Side-chain swaps in a minibinder against a cupin domain protein

The target is a cupin domain protein related to quercetin dioxygenase, from Actinomycetes.

Target sequence: MSMAYLAQPEQQQQLEWLDGGTLAILLDGKATDGQLMIGRFDVSEGEAPPYHKHTREDEVFMLIKGTALLWYDDQEMELSEGGIVFLPKNIPHAYRITSKKADLLMVNTPAGIEGMFRYAGRDKATPRPDGFEISPARMAEGADKFGQVILGPPR

Starting binder sequence: MDKGFTFDLPPDEEGFVKIITFRYGDEYSFLLIDKKDKGKWLTPKSPEFKKYRDKFLKALEEQGVDEVLDDYKDNPERKKLLEEIIDDFYKNQ

Co-folded model of the target and the binder:
């Protein structure tokens, strides 16, 4: 049975992600009885994941602040501040941040993708190793474990 | 589902120790990983692409192509994909 859940910012897990960006996990599967995951990225110009698809989750992706280029099914689109896109599972996609800073909301249904981010990212509550960077090998392993398929390089 | 294929590289003068080969549509790409766990992407436009395509094939040949393919006997879709990649790479040597 689903229960009401509240997390203030200080209760939200913060992960270091690509290029020094931050992913805050706002709601995960434990909080929502598996129904959805919500994350919020604080990232900089040029941040771009590999071209990929989700085999388990539909995704909503919204720019709260900033601008990006978005690719899906090999089409290129601009995504402006306040813009929102729905990416059904199994649709290949990627993005690249084009503003100096960006604030992105990510919603996935059902939950699950947070496992990949936790596997490959670094919990910011722990001491940071000198020169830390996201491991490509762990990212590939995490993607495989959590149903994410890497298709090629960032676009 | 299309996934990358990961193989260890024999000693590499540039320091790369693993190659992950991806296919999307008719295009291939590589993610090379060095001993410090740093990655480098290659696409068909990369100057080194042909070199690492050949190294991918050489690594499989050193392990035994039939033996590598046998590791995928319980996953026919991945086995077929790897066979197609190998065939395509041989055609372009």
């Amino acid at each position: 049975m689903s229960m009401a859940y509240l997390a203030q910012p200080e209760q939200q897990q913060q992960l270091e992600w690509l290029d020094g960006g931050t992913l805050a996990i706002l709601l995960d599967g434990k909080a929502t009885d598996g129904q959805l995951m919500i994350g919020r990225f604080d990232v900089s110009e040029g941040e771009a994941p590999p071209y990929h698809k989700h085999t388990r989750e539909d995704e909503v992706f919204m720019l709260i602040k900033g601008t990006a280029l978005l690719w899906y099914d090999d089409q290129e689109m601009e995504l402006s501040e306040g813009g929102i896109v729905f990416l059904p599972k199994n649709i290949p996609h990627a993005y690249r941040i084009t503003s100096k800073k960006a604030d992105l909301l990510m919603v996935n249904t059902p939950a699950g993708i947070e496992g990949m981010f936790r596997y490959a990212g670094r919990d910011k509550a722990t001491p940071r190793p000198d020169g830390f960077e996201i491991s490509p090998a762990r990212m590939a392993e995490g993607a495989d474990k959590f149903g994410q398929v890497i298709l090629g390089p960032p676009r | 589902m299309d996934k990358g294929f990961t193989f260890d590289l024999p000693p590499d003068e540039e320091g790369f120790v693993k190659i992950i080969t991806f296919r999307y549509g008719d295009e291939y790409s590589f993610l090379l990983i060095d001993k410090k766990d740093k990655g480098k992407w290659l696409t068909p436009k990369s100057p080194e692409f042909k070199k690492y395509r050949d190294k991918f094939l050489k690594a499989l040949e050193e392990q035994g192509v039939d033996e590598v393919l046998d590791d995928y006997k319980d996953n026919p879709e991945r086995k077929k994909l790897l066979e197609e990649i190998i065939d395509d790479f041989y055609k372009n040597q």

All structures and outcomes described here are model-based predictions, and none has been tested experimentally.

With Tyr24 swapped to Lys, the binder is predicted to grip the target far worse than the starting design does. Tyr24, on the binder's second strand, rests against the target's Tyr51, Asp74, Pro92 and Leu151 and hydrogen bonds to Asp74. The lysine variant has no reliable placement on the target. A flexible, positive chain seems a poor substitute for the ring, and the starting sequence remains the working design.

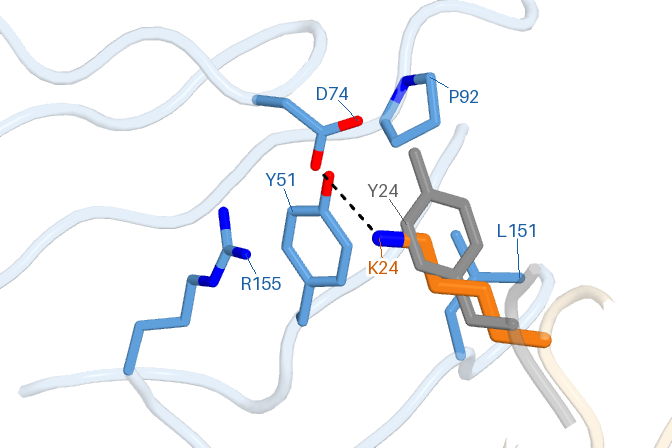
Tyr24 to Lys beside target Tyr51, Asp74, Pro92 and Leu151, with the old side chain gray, the new one orange and target residues blue. Dashes in these pictures mark polar contacts in a single prediction; some don't hold up in repeat predictions, and the text doesn't count them.

Grafting Lys3 to Asp and Tyr24 to Met onto the working design greatly loosens its predicted grip. Binder Lys3, in the N-terminal loop, forms a salt bridge with target Asp144, which an aspartate would be expected to repel. Methionine cannot supply the tyrosine's hydrogen bond. The complex is too uncertain to show which change matters more, and neither is kept.

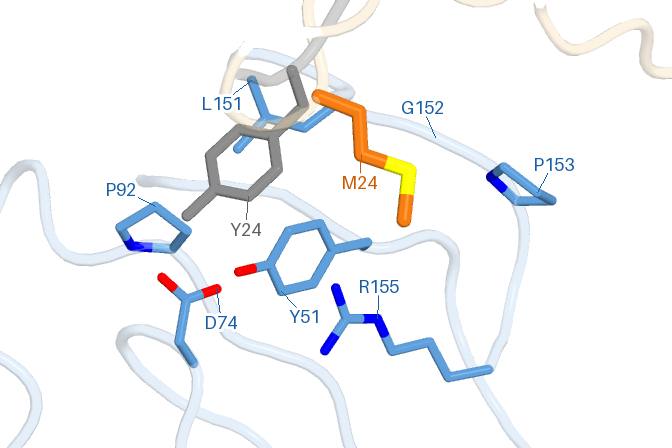
Tyr24 to Met, with target Tyr51, Asp74, Pro92 and Leu151.

The variant with Phe22 to Met and Trp41 to Tyr is predicted to bind far worse and is dropped. Phe22, on the binder's second strand, lies against target Ile150 and Leu151, while Trp41, on the fourth, covers Pro50, Ile150, Gly152, Pro153 and Pro154. No dependable binding mode emerges. Broad aromatic faces stack well on prolines, so the smaller ring may cover too little, although losing the phenylalanine could matter as much.

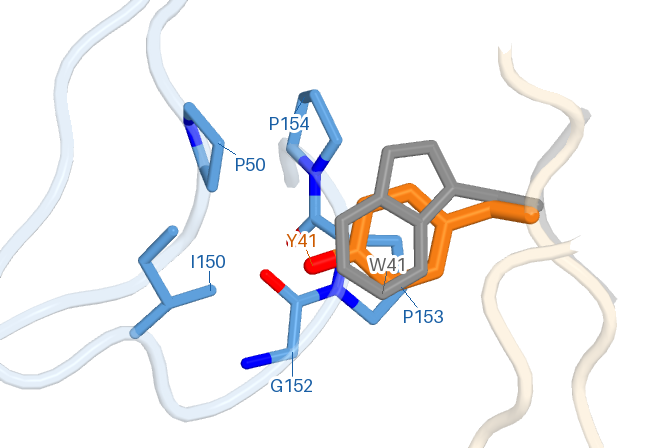
Trp41 to Tyr, laid onto the earlier design's pose, with target Pro50, Ile150 and Gly152 to Pro154.

With Phe22 to Ala and Lys38 to Gln, the modelled grip is much weaker, and the binder's position is unresolved. Alanine removes the ring that meets target Ile150 and Leu151. Glutamine removes the charge with which Lys38, on the binder's fourth strand, pairs with target Glu133. Either loss could be responsible, and both swaps are discarded.

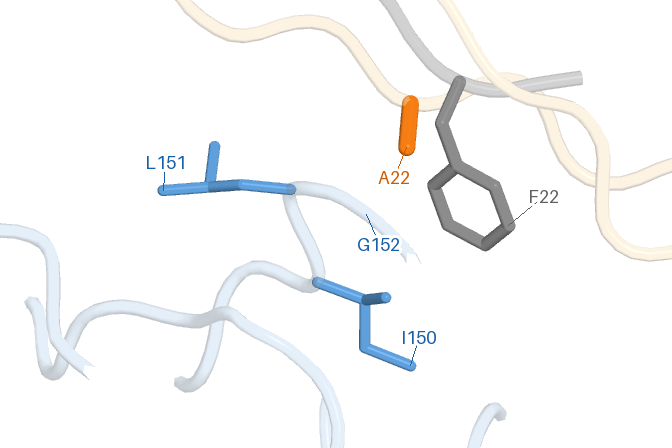
Phe22 to Ala, with target Ile150, Leu151 and Gly152.

Introducing Ile20 to Asn greatly loosens the predicted grip, so the working design stays as it is. Binder Ile20 only grazes target Ala140, yet without it no convincing complex forms. So slight a contact does not explain the result. Isoleucine favors strands far more than asparagine does, and it may help hold the binder's second strand in shape.

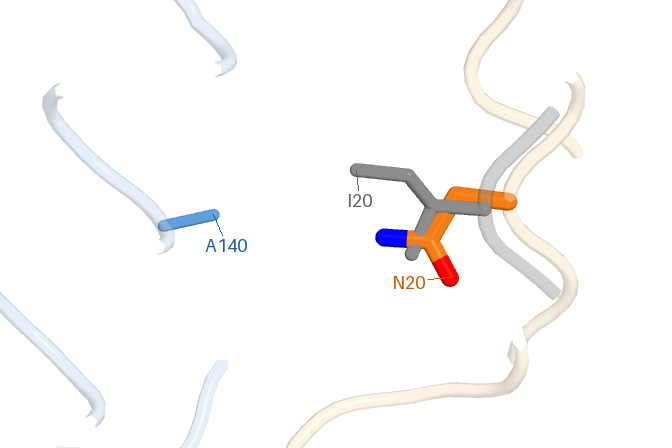
Ile20 to Asn, with target Ala140.

The variant carrying Asp2 to Val and Leu31 to Met is computed to bind far worse and is set aside. Both binder residues are at the margin of the interface, with Asp2 brushing target Val149 and Leu31, on the third strand, brushing Pro136. The variant cannot be placed with any certainty, and these light contacts do not reveal why.

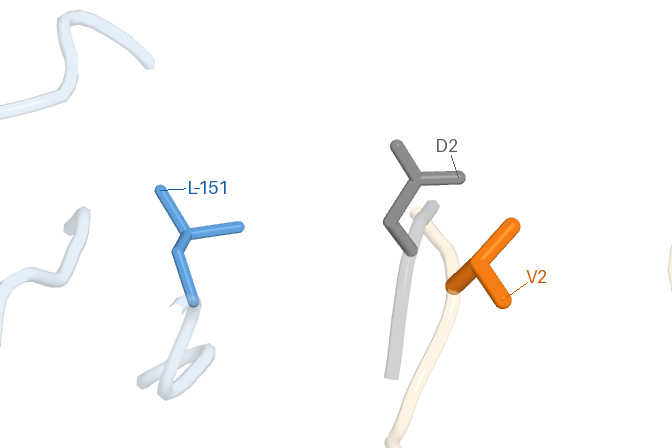
Asp2 to Val, with target Leu151.

With Asp2 to Gly and Asp37 to Lys, the binder is predicted to grip worse, and neither swap is carried forward. Asp37, on its fourth strand, sits against target Ser135 and hydrogen bonds to it, whereas lysine retains only a backbone hydrogen bond. Gly2 skims target Val149 and Ile150, and binder Leu31 settles against Pro136. A short carboxylate may suit the serine better, but the two swaps cannot be judged separately.

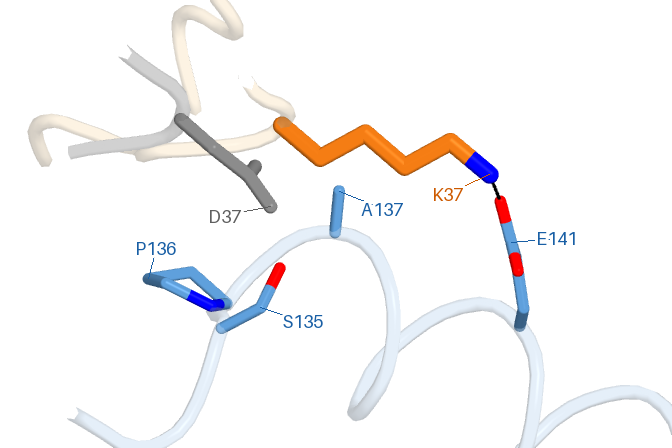
Asp37 to Lys, with target Ser135, Pro136, Ala137 and Glu141.

Grafting Asp2 to Gly and Tyr24 to Asp onto the working design improves its predicted grip, and this variant becomes the working design. Asp24 keeps only target Leu151 from the tyrosine's partners, and Gly2 has no lasting contact. Binder Thr43 now meets target Pro153, while Phe22 leaves Leu151 and Lys38 keeps its salt bridge to Glu133 with less close packing. These mostly lost contacts do not explain the gain. The binder may sit a little differently, and neither swap can be credited alone.

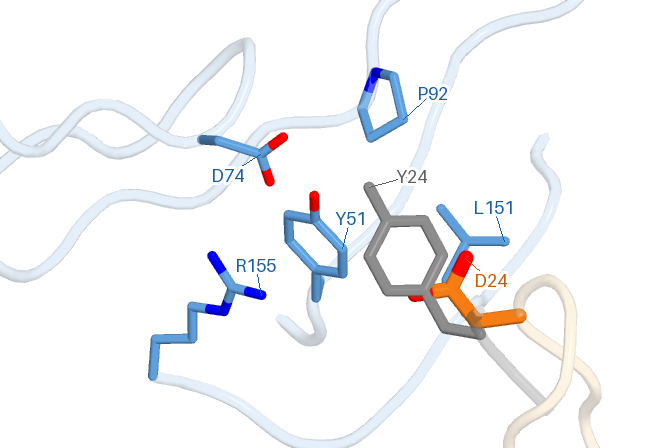
Tyr24 to Asp, with target Tyr51, Asp74, Pro92 and Leu151.

The Asp24 to Glu variant is predicted to bind far worse than this new working design and is dropped. Glutamate reaches target Tyr51 as well as Leu151, so an added contact is no guarantee of improvement. Because the charge is unchanged, the extra length may put the carboxylate in a less favorable spot. Together with the lysine and methionine results, this suggests that long, flexible chains suit position 24 poorly.

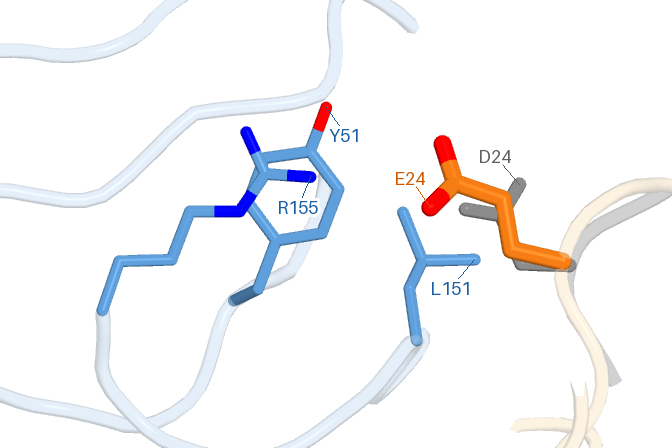
Asp24 to Glu, with target Tyr51 and Leu151.

With Leu31 to Phe, the computed grip is far weaker, and leucine is retained. In the working design Leu31 lies against Pro136, in a target helix, and phenylalanine meets the same residue without finding another. The contacts give no clear cause, though the larger, stiffer ring may fit badly between the binder's strands and that helix.

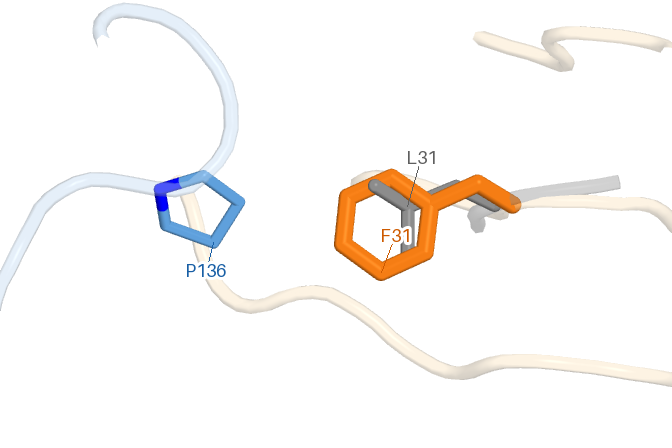
Leu31 to Phe, with target Pro136.

Adding Arg23 to Glu and Gly39 to Asn greatly weakens the predicted grip, and both swaps are left out. Binder Arg23 has only glancing contact with target Leu151, as does Gly39 with Pro136, and the variant finds no trustworthy pose. Reversing a charge or adding a side chain at a glycine could disturb the binder's own structure, but the contacts do not settle this.

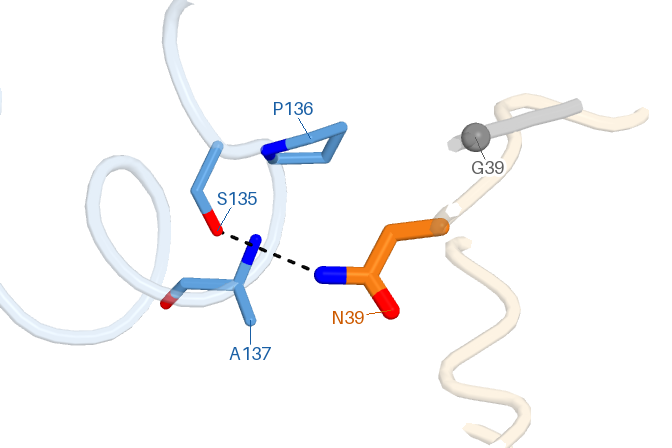
Gly39 to Asn, with target Ser135, Pro136 and Ala137.

The variant combining Leu31 to Phe and Lys38 to Ser is predicted to bind far worse and is dropped, its placement being uncertain. Serine is too short and lacks the charge to replace the lysine's salt bridge to target Glu133. However, Phe31 beside target Pro136 is already very unfavorable alone, so this variant says little about position 38.

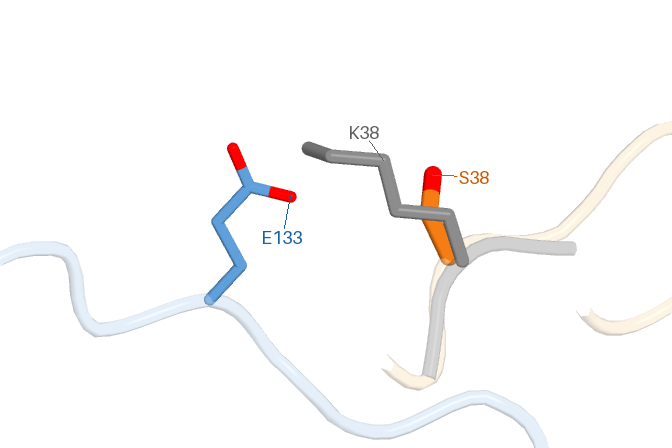
Lys38 to Ser, with target Glu133.

With Ile33 to Leu, the binder's modelled grip is far worse, and isoleucine stays. Ile33, on the third strand, contacts target Pro136, and leucine adds Ala137, but binder Lys38 loses its salt bridge to Glu133. The two side chains are equal in size, so the different branching may shift this edge of the binder enough to break the charge pair.

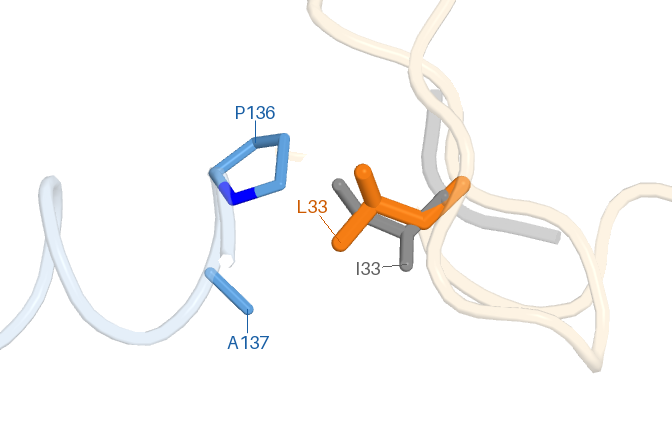
Ile33 to Leu, with target Pro136 and Ala137.

Grafting Ser29 to Met and Trp41 to Thr onto the working design greatly loosens its predicted grip and leaves no credible pose, so neither is kept. Ser29, on the binder's third strand, lies just within reach of target Leu151, Gly152 and Pro153, where methionine might cause crowding. Threonine is much too small to span Pro50, Gly152, Pro153 and Pro154 as Trp41 does. Either change could account for the loss.

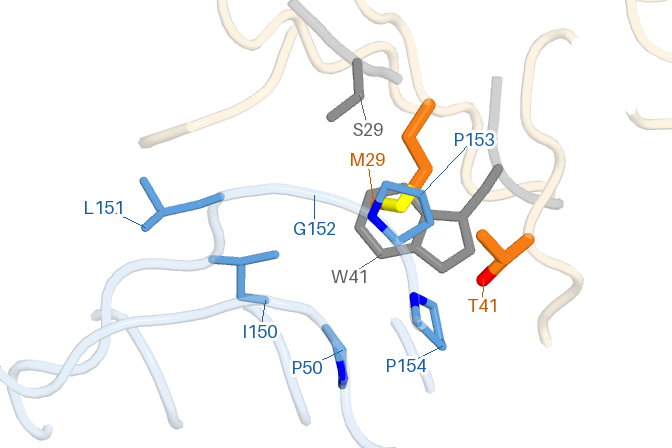
Trp41 to Thr and Ser29 to Met, with target Pro50 and Ile150 to Pro154.

The variant with Lys3 to His and Leu81 to Phe is predicted to bind better and becomes the working design. Lys3 by now makes only faint contact with target Asp144, whereas histidine lies against it and forms a hydrogen bond. Position 81, in the binder's third helix, has no persistent target contact with either residue. The histidine offers the more visible explanation, but an indirect effect of Phe81 cannot be excluded.

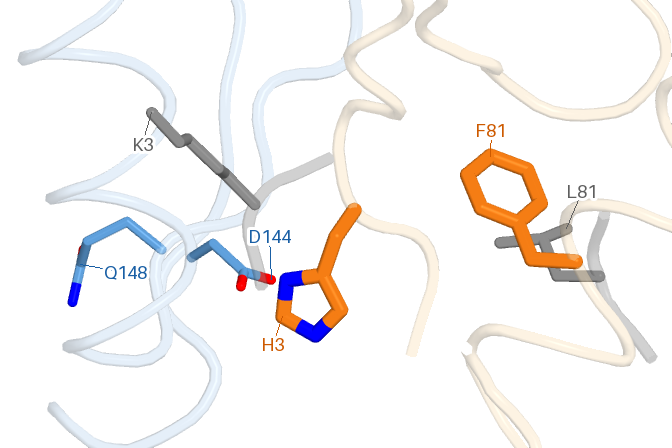
Lys3 to His and Leu81 to Phe, with the old binder laid onto the new pose and target Asp144 and Gln148 shown.

With Gly4 to Gln, the binder is predicted to grip far better, and the swap enters the working design. Gly4, in the N-terminal loop, makes no consistent contact. Glutamine lies along the target helix at Ala140 and Asp144 and hydrogen bonds to the backbone of Ala140. Binder Met1, Leu31 and Ile33 gain contacts with target Gly147, Pro136 and Ala137, respectively, while His3 gives up Asp144. The long, neutral amide probably anchors the loop to the helix, and as the only swap here it can take the credit.

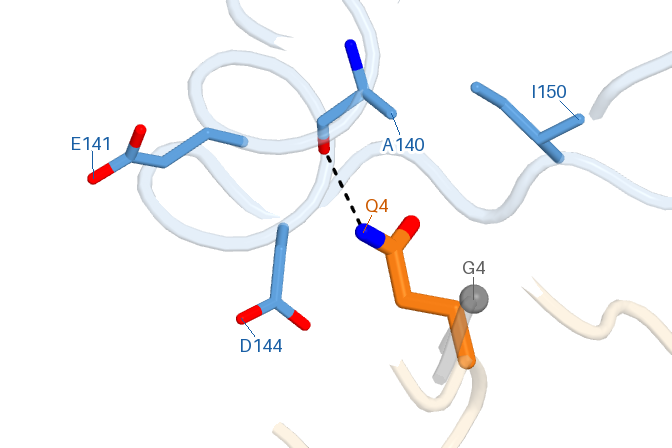
Gly4 to Gln, with target Ala140, Glu141, Asp144 and Ile150.

Introducing Ile33 to Ser leaves the predicted grip about the same, and the working design is unchanged. Serine keeps target Pro136 but loses Ala137. Binder Lys18 now reaches Ala137 and Ile20 meets both residues, while Gln4 no longer rests on Asp144. Neighbors appear to compensate for the smaller side chain. Given the earlier leucine result, position 33 may tolerate lost bulk better than differently shaped bulk.

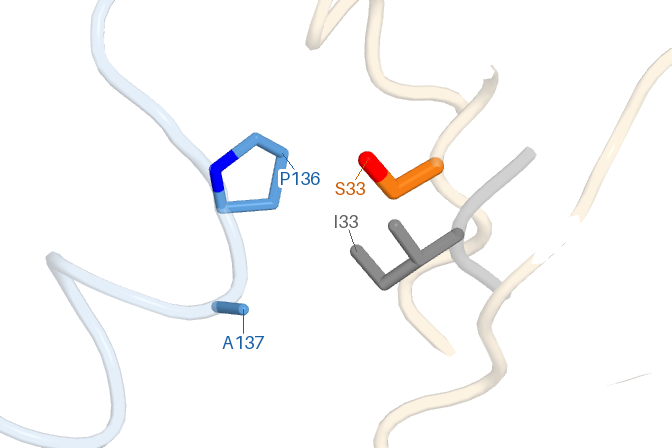
Ile33 to Ser, with target Pro136 and Ala137.

The variant with Phe22 to Tyr and Lys38 to Val is computed to bind far worse and is dropped. Tyrosine still lies on target Ile150, but valine cannot form the salt bridge to Glu133 and only brushes Pro136. Binder Gln4 also loses its contact with Asp144, and Leu31 with Pro136. The missing charge pair is a plausible cause, though the added hydroxyl near a nonpolar surface may contribute.

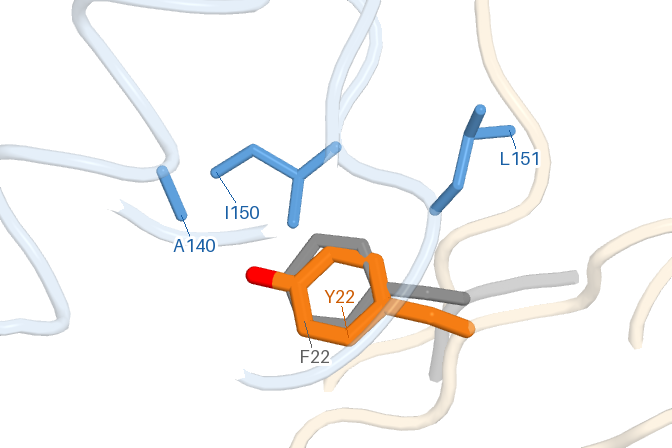
Phe22 to Tyr, with target Ala140, Ile150 and Leu151.

The best design overall carries Asp2 to Gly, Lys3 to His, Gly4 to Gln, Tyr24 to Asp and Leu81 to Phe. It is predicted to bind far better than the starting design, with a confidently modelled interface.

Final binder sequence: MGHQFTFDLPPDEEGFVKIITFRDGDEYSFLLIDKKDKGKWLTPKSPEFKKYRDKFLKALEEQGVDEVLDDYKDNPERKKFLEEIIDDFYKNQ

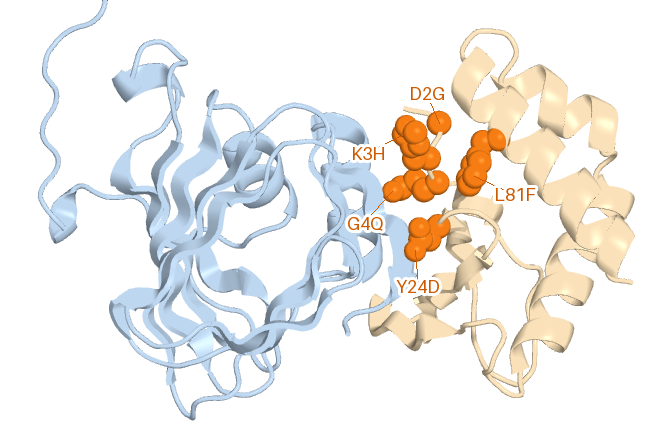
The whole final complex, with the target pale blue, the binder pale orange and side chains that differ from the start as orange spheres.

The predictions favor a binder that engages both the target helix from Pro136 to Asp144 and the strand from Val149 to Pro153. On the helix, the clearest gain comes from a glutamine at binder position 4 that hydrogen bonds to the backbone of Ala140. Binder Met1 and a salt bridge from Arg78 also engage Asp144 in the final design, and the aliphatic Leu31 and Ile33 cover the Pro136 end. In the adjoining target loop, Ser135 pairs with a short acid, binder Asp37, and Glu133 with a positive chain, Lys38.

Along the target strand, the favored design places Phe22 on Ile150, Asp24 by Leu151, His3 on Val149 and Thr43 on Pro153, with the broad ring of Trp41 across Pro50, Gly152, Pro153 and Pro154. Every variant replacing binder Phe22, Lys38 or Trp41 is predicted to bind far worse, although each carries a second swap. Single swaps argue more directly against Asn at 20, Lys or Glu at 24, Phe at 31 and Leu at 33. The predictions thus favor keeping the aromatic cover and polar pairings, and avoiding changes that merely add reach or bulk where the side chain already fits.